Biochemist: The target is a DUF1508 domain-containing protein from Neisseriaceae.

Target sequence: MSGKFEISASSNGKFLFNLKARNGQVILTSQLFDSLHHAVEAAQALQQDNKLADRIHRKVSTAGEPYFSIHGDGDKVIARSQMYSSNTAMEKGIDSVLEHAPQALLVDTTAE

Starting binder sequence: QKKKKKLLRFLRRIRDSMQSVVVFYQQRLMEKEDDDDDDEEEKLLEAIYSFYRRRLRAFQAFLDSVAAQ

Here is the predicted structure of the unmutated complex.
Amino acid sequence: MSGKFEISASSNGKFLFNLKARNGQVILTSQLFDSLHHAVEAAQALQQDNKLADRIHRKVSTAGEPYFSIHGDGDKVIARSQMYSSNTAMEKGIDSVLEHAPQALLVDTTAE
Amino acid sequence: QKKKKKLLRFLRRIRDSMQSVVVFYQQRLMEKEDDDDDDEEEKLLEAIYSFYRRRLRAFQAFLDSVAAQ
């Protein structure tokens, strides 16, 4: 079983999703959404996007570490990866997202 | 075998706490990209994020090494 999209409430009463690997590491963290429905809808859109690879933007932090972001309509950042130690690690992370996001379970943790 | 499972559970709880701090600063960075492009504040925030992210990465590597033993 692949990882999971975990929907959480933030401290400001907004919502986000995290894509977590099986070992619990967060691969992607989403922007904040105004409602649970919007966060769920955004995670599902990533799962259903046949051209998700085209939405991935490769970036480098000020500390020189590679990461990637996923952009939605209007070129807005929907989600951001954690920083990686190398370009090779980042590319493996990208491949993992593209392979496993469509089948990841969507888990709502806001009722806990 | 049971002692190792209990140790891994506690280590993962610590990792999750560190990860929560990292996620918090990731959210602040994404908010700054959308609302206000103050270069100096964004650079400071990214430095703070990078500091906690590196600690998390090191702890995860330790956790993975324990799990492999």

Structural biologist: Every structure and every effect on binding here comes from computation, not from measurement.

Biochemist: What does p.Gln19Leu + p.Arg57Glu do to the binder?

Structural biologist: Gln19, in helix 1, hydrogen-bonds to the backbone of target Gly24 and Val26. Arg57, in helix 2, pairs with target Glu65 and bonds to the Met83 backbone. Predicted binding is weaker, with no reliable placement of the binder. Leucine cannot make those bonds and glutamate may repel Glu65, so either could be responsible.

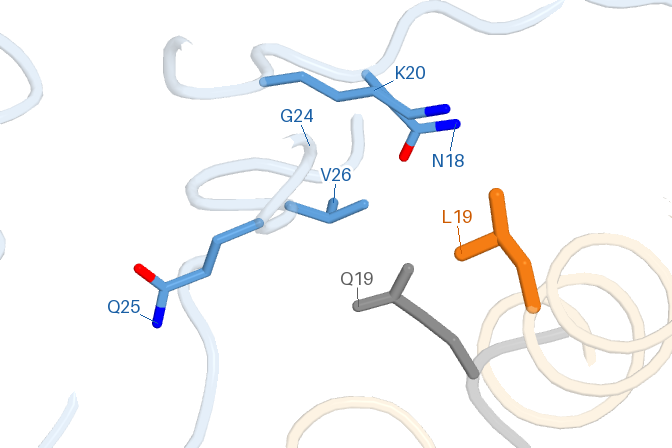
p.Gln19Leu near target Gly24, Gln25 and Val26, with the old side chain gray, the new one orange and target residues blue. Only one of the repeated predictions is pictured each time, with dashes for its possible hydrogen bonds; the text counts only contacts that most of the models share.

Biochemist: And p.Arg15Tyr + p.Arg28Ser?

Structural biologist: In helix 1, Arg15 bonds to the backbone of target Asn23 and rests on Gly24, while Arg28 only grazes Leu32. Predicted affinity is lower, and the binder's position is uncertain. Losing Arg15's hold on that loop seems the likelier cause, though the replacements are not separated.

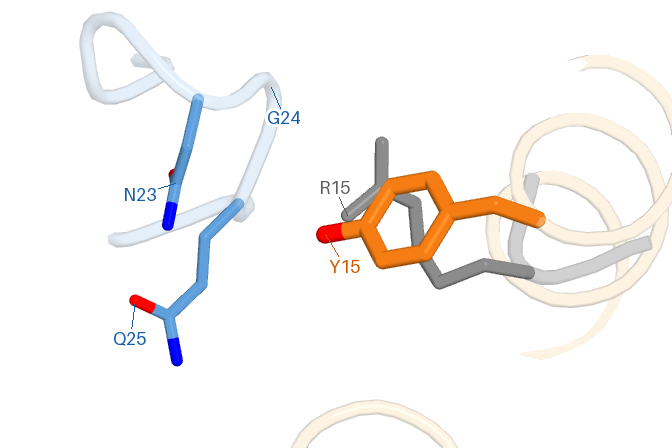
p.Arg15Tyr beside target Asn23, Gly24 and Gln25.

Biochemist: What about p.Met30Ile + p.Asp34Asn?

Structural biologist: Met30 lies against target Ser30, Gln31, Val77 and Ala79; Asp34, further along helix 1, has no lasting contact. The pair is predicted to boost binding greatly and becomes the template. Ile30 nestles against target Gln31, Val77 and Arg80, while Asn34 meets Lys76 and bonds to the Val77 backbone. A compact hydrophobe and an amide suited to an exposed strand edge may both contribute.

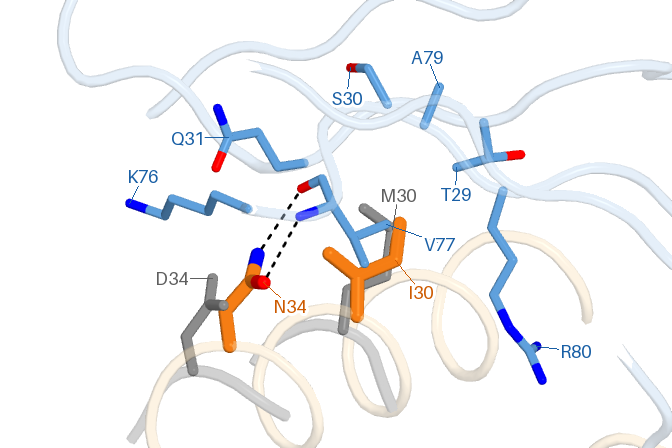
p.Met30Ile + p.Asp34Asn among target Gln31, Lys76, Val77 and Arg80.

Biochemist: How does p.Leu29Val + p.Ile30Phe compare with that template?

Structural biologist: Leu29 leans on target Arg80, next to Ile30's patch around Val77. Predicted binding is much weaker, and no trustworthy complex emerges. The phenyl ring may be too bulky there, although the shorter valine could also lose touch with Arg80.

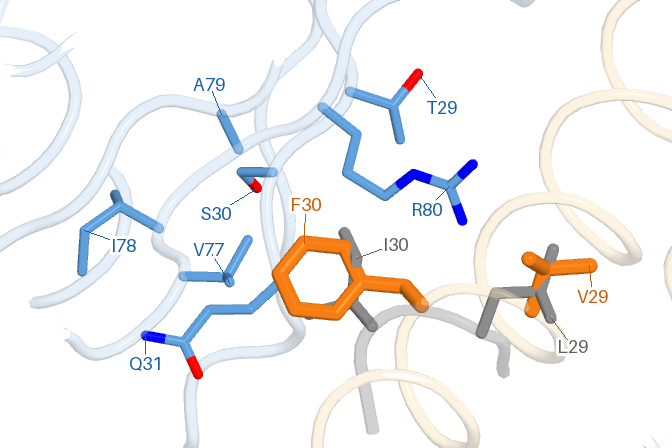
p.Leu29Val + p.Ile30Phe near target Gln31, Val77 and Arg80.

Biochemist: What happens with p.Gln27Asn?

Structural biologist: Gln27, in helix 1, bonds to the backbone of target Ser30 and touches Leu16, Thr29 and Leu32. Predicted affinity is higher, so this mutant becomes the template. Asn27 keeps the bond and the Leu32 contact. Perhaps the shorter amide bonds at less cost in flexibility, but contacts are lost overall, so they don't explain the gain.

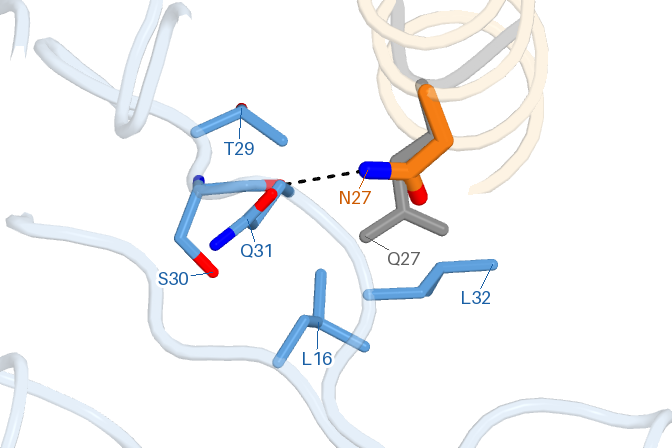
p.Gln27Asn with target Leu16, Thr29, Ser30 and Leu32.

Biochemist: And p.Glu33Asp + p.Arg57Ser?

Structural biologist: Glu33, in helix 1, forms a salt bridge with target Lys59 and touches Val77; Arg57 now only brushes Glu65. Predicted binding is essentially unchanged, and the template stays. Asp33 pairs with target Arg80 instead, and Ser57 makes no stable contact. One salt bridge apparently substitutes for another, and Arg57 had little to lose.

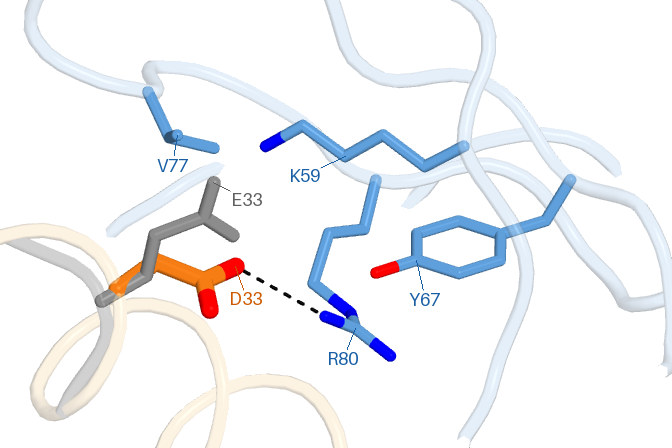
p.Glu33Asp near target Lys59, Val77 and Arg80.

Biochemist: What does p.Tyr49Leu + p.Gln60Asn give?

Structural biologist: In helix 2, Tyr49 rests on target Met83 and Gln60 on Gln25. The mutant is predicted to diminish binding. Both smaller residues keep their partners, but binder Arg53 loses its salt bridge to target Glu65. Leucine may cover methionine less well than a ring does, though asparagine could share the blame.

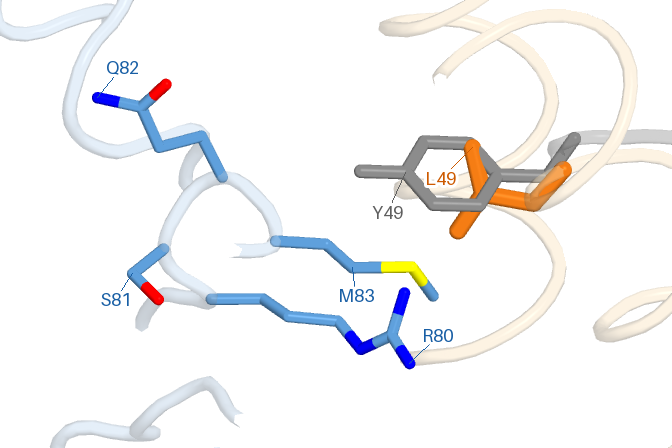
p.Tyr49Leu near target Arg80, Gln82 and Met83.

Biochemist: How about p.Ile30Tyr + p.Arg57His?

Structural biologist: Ile30 sits against target Gln31, Val77 and Arg80, and Arg57 scarcely reaches Glu65. Predicted affinity is far lower, with no dependable binding arrangement. Both mutants with a ring at binder position 30 fare badly, which suggests crowding, although each carries a second replacement.

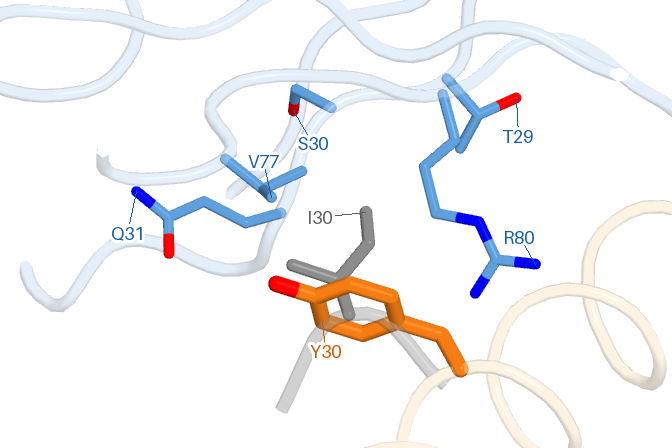
p.Ile30Tyr near target Gln31, Val77 and Arg80.

Biochemist: And p.Asn27Gln + p.Leu29Ile?

Structural biologist: Asn27 bonds to the backbone of target Ser30 and touches Leu32, while Leu29 contacts Arg80. Predicted binding holds level, so neither replacement is kept. Gln27 retains only Leu32, and Ile29 still meets Arg80. Binder Val23 gains contacts with target Asn18 and Val26, and binder Gln26 bonds to the Arg80 backbone, possibly offsetting the lost bond.

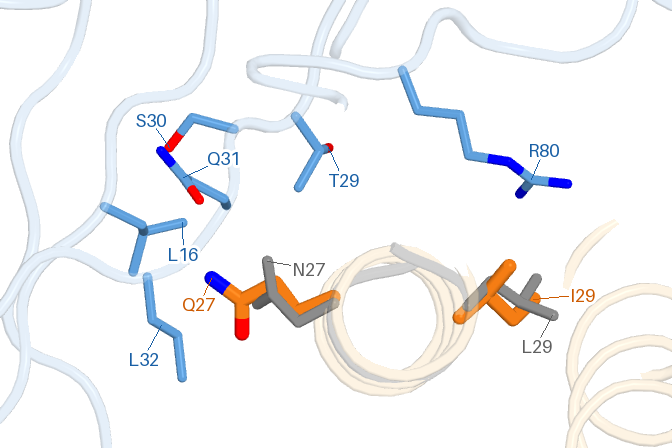
p.Asn27Gln + p.Leu29Ile with target Ser30, Leu32 and Arg80.

Biochemist: What follows from p.Arg53Asp + p.Arg57Gln?

Structural biologist: Arg53, in helix 2, pairs with target Glu65 and touches Met83, while Arg57 is barely engaged. Predicted binding is stronger, making this the new template. Both new residues bond to the Met83 backbone, and binder Ser50 and Arg54 take over Glu65, although binder Gln19 loses its bond to target Val26. Shorter polar side chains may fit this loop better, but neither earns the credit alone.

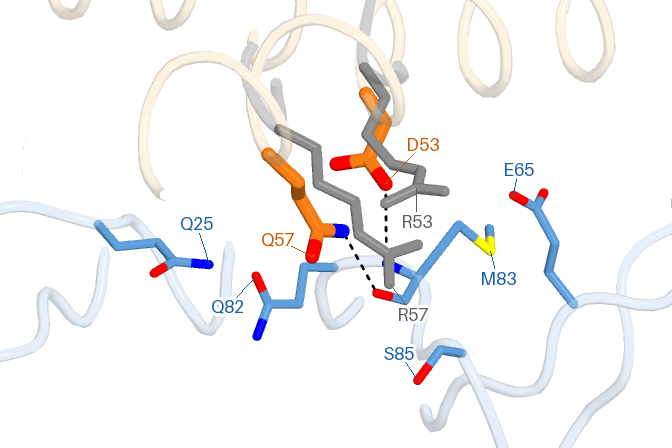
p.Arg53Asp + p.Arg57Gln near target Glu65, Gln82 and Met83.

Biochemist: What about p.Tyr49Glu?

Structural biologist: Tyr49 still lies on target Met83. With glutamate, predicted affinity is lower. Glu49 hardly reaches target Arg80 or Met83, and binder Gln57 trades its Met83 bond for one to Gln25. Together with the leucine mutant, this suggests that the methionine prefers a broad aromatic face.

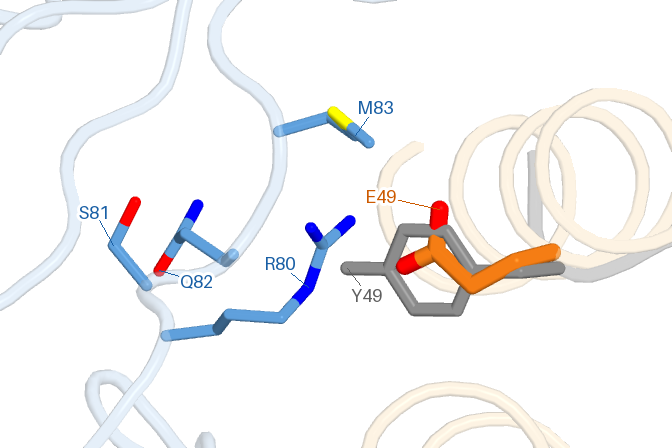
p.Tyr49Glu beside target Arg80 and Met83.

Biochemist: And p.Glu46Gln?

Structural biologist: Glu46, in helix 2, touches target Ser61 and bonds to both the backbone and side chain of Thr62. Predicted affinity is about the same, and the template stands. Gln46 keeps Ser61 but bonds to target Arg80, while binder Gln60 gains a bond to target Asn23. The charge seems dispensable when other hydrogen bonds compensate.

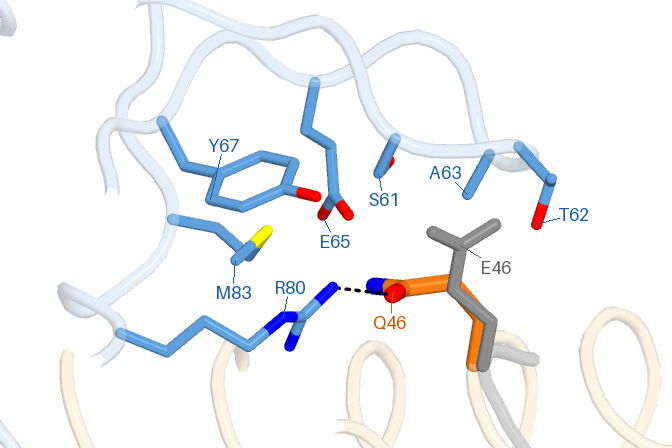
p.Glu46Gln among target Ser61, Thr62 and Arg80.

Biochemist: What does p.Arg54Ser do?

Structural biologist: Arg54, in helix 2, forms a salt bridge with target Glu65. Predicted binding scarcely moves, so arginine stays. Ser54 has no persistent partner, implying that the bridge adds little, perhaps because water competes for both charges.

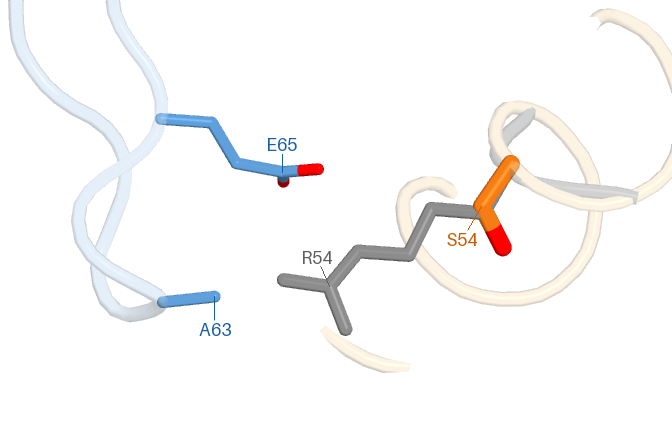
p.Arg54Ser near target Ala63 and Glu65.

Biochemist: How does p.Asn34Glu fare?

Structural biologist: Asn34 lies against target Lys76 and Val77, bonding to the Val77 backbone and, through its own backbone, to Lys76. The replacement is predicted to diminish binding sharply. Glu34 merely touches Lys76, with both bonds gone. Asparagine can donate a hydrogen bond whereas a carboxylate cannot, which may also explain why the original aspartate found no partner.

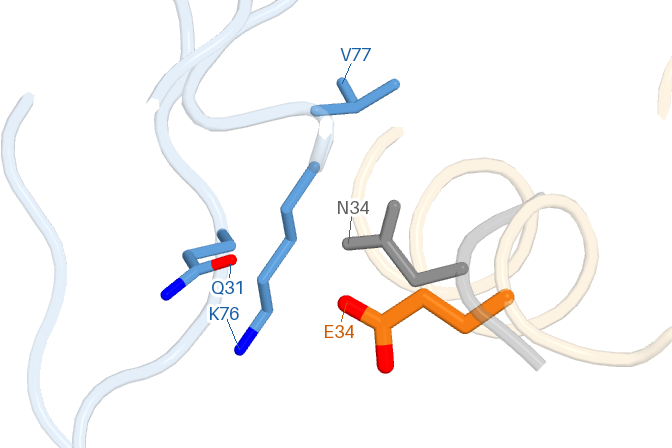
p.Asn34Glu beside target Lys76 and Val77.

Biochemist: And p.Ser50Gly + p.Asp64Asn?

Structural biologist: In helix 2, Ser50 bonds to target Glu65 and Asp64 to target Asn23. Predicted binding is weaker. Gly50 loses contact and Asn64 only skims Asn23, while binder Asn34 and Gln57 lose their bonds to target Lys76 and Met83. Those losses may account for it, and glycine could also loosen the helix.

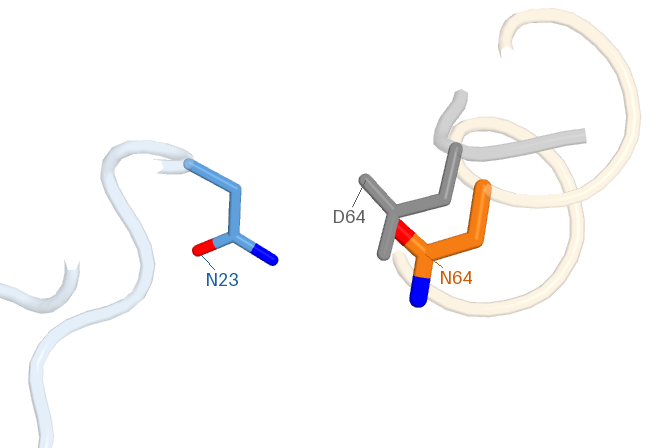
p.Asp64Asn beside target Asn23.

Biochemist: What about p.Glu33Asp by itself?

Structural biologist: Glu33 pairs with target Lys59 and touches Val77. Predicted affinity is effectively unchanged, so glutamate remains. Asp33 keeps Val77 and again switches to Arg80, while binder Asn34 loses its bond to target Lys76. Either acid seems able to find a basic partner here.

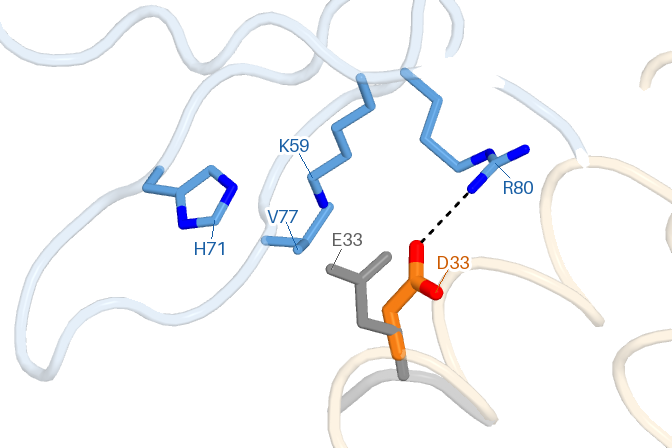
p.Glu33Asp with target Lys59, Val77 and Arg80.

Biochemist: Which design is best overall?

Structural biologist: The template carrying p.Gln27Asn + p.Met30Ile + p.Asp34Asn + p.Arg53Asp + p.Arg57Gln. Its predicted binding is far stronger than the starting design's, and its interface is modelled with confidence.

Final sequence: QKKKKKLLRFLRRIRDSMQSVVVFYQNRLIEKENDDDDDEEEKLLEAIYSFYDRRLQAFQAFLDSVAAQ

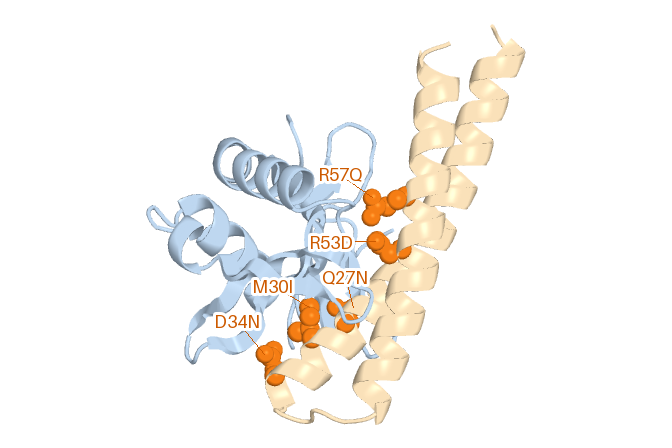
The final complex, with the target pale blue, the binder pale orange and side chains that differ from the start as orange spheres.

Biochemist: What does this target want from a binder?

Structural biologist: On helix 1, the predictions favor a compact hydrophobe at position 30 against target Val77 and Arg80, with asparagines at 34 and 27 bonding to the backbone of target Val77 and Ser30. Either acid serves at 33. Arg15 and Gln19 meet the target around Gly24 and Val26 and look worth keeping, though neither is changed alone.

On helix 2, they favor tyrosine at 49 over target Met83, with aspartate at 53 and glutamine at 57 bonding to its backbone. Ser50 and Asp64 add hydrogen bonds to target Glu65 and Asn23, while the charges at binder positions 46 and 54 seem optional. The predictions argue against glutamate at 34 or 49 and, from paired replacements only, against rings at 30 and glycine at 50.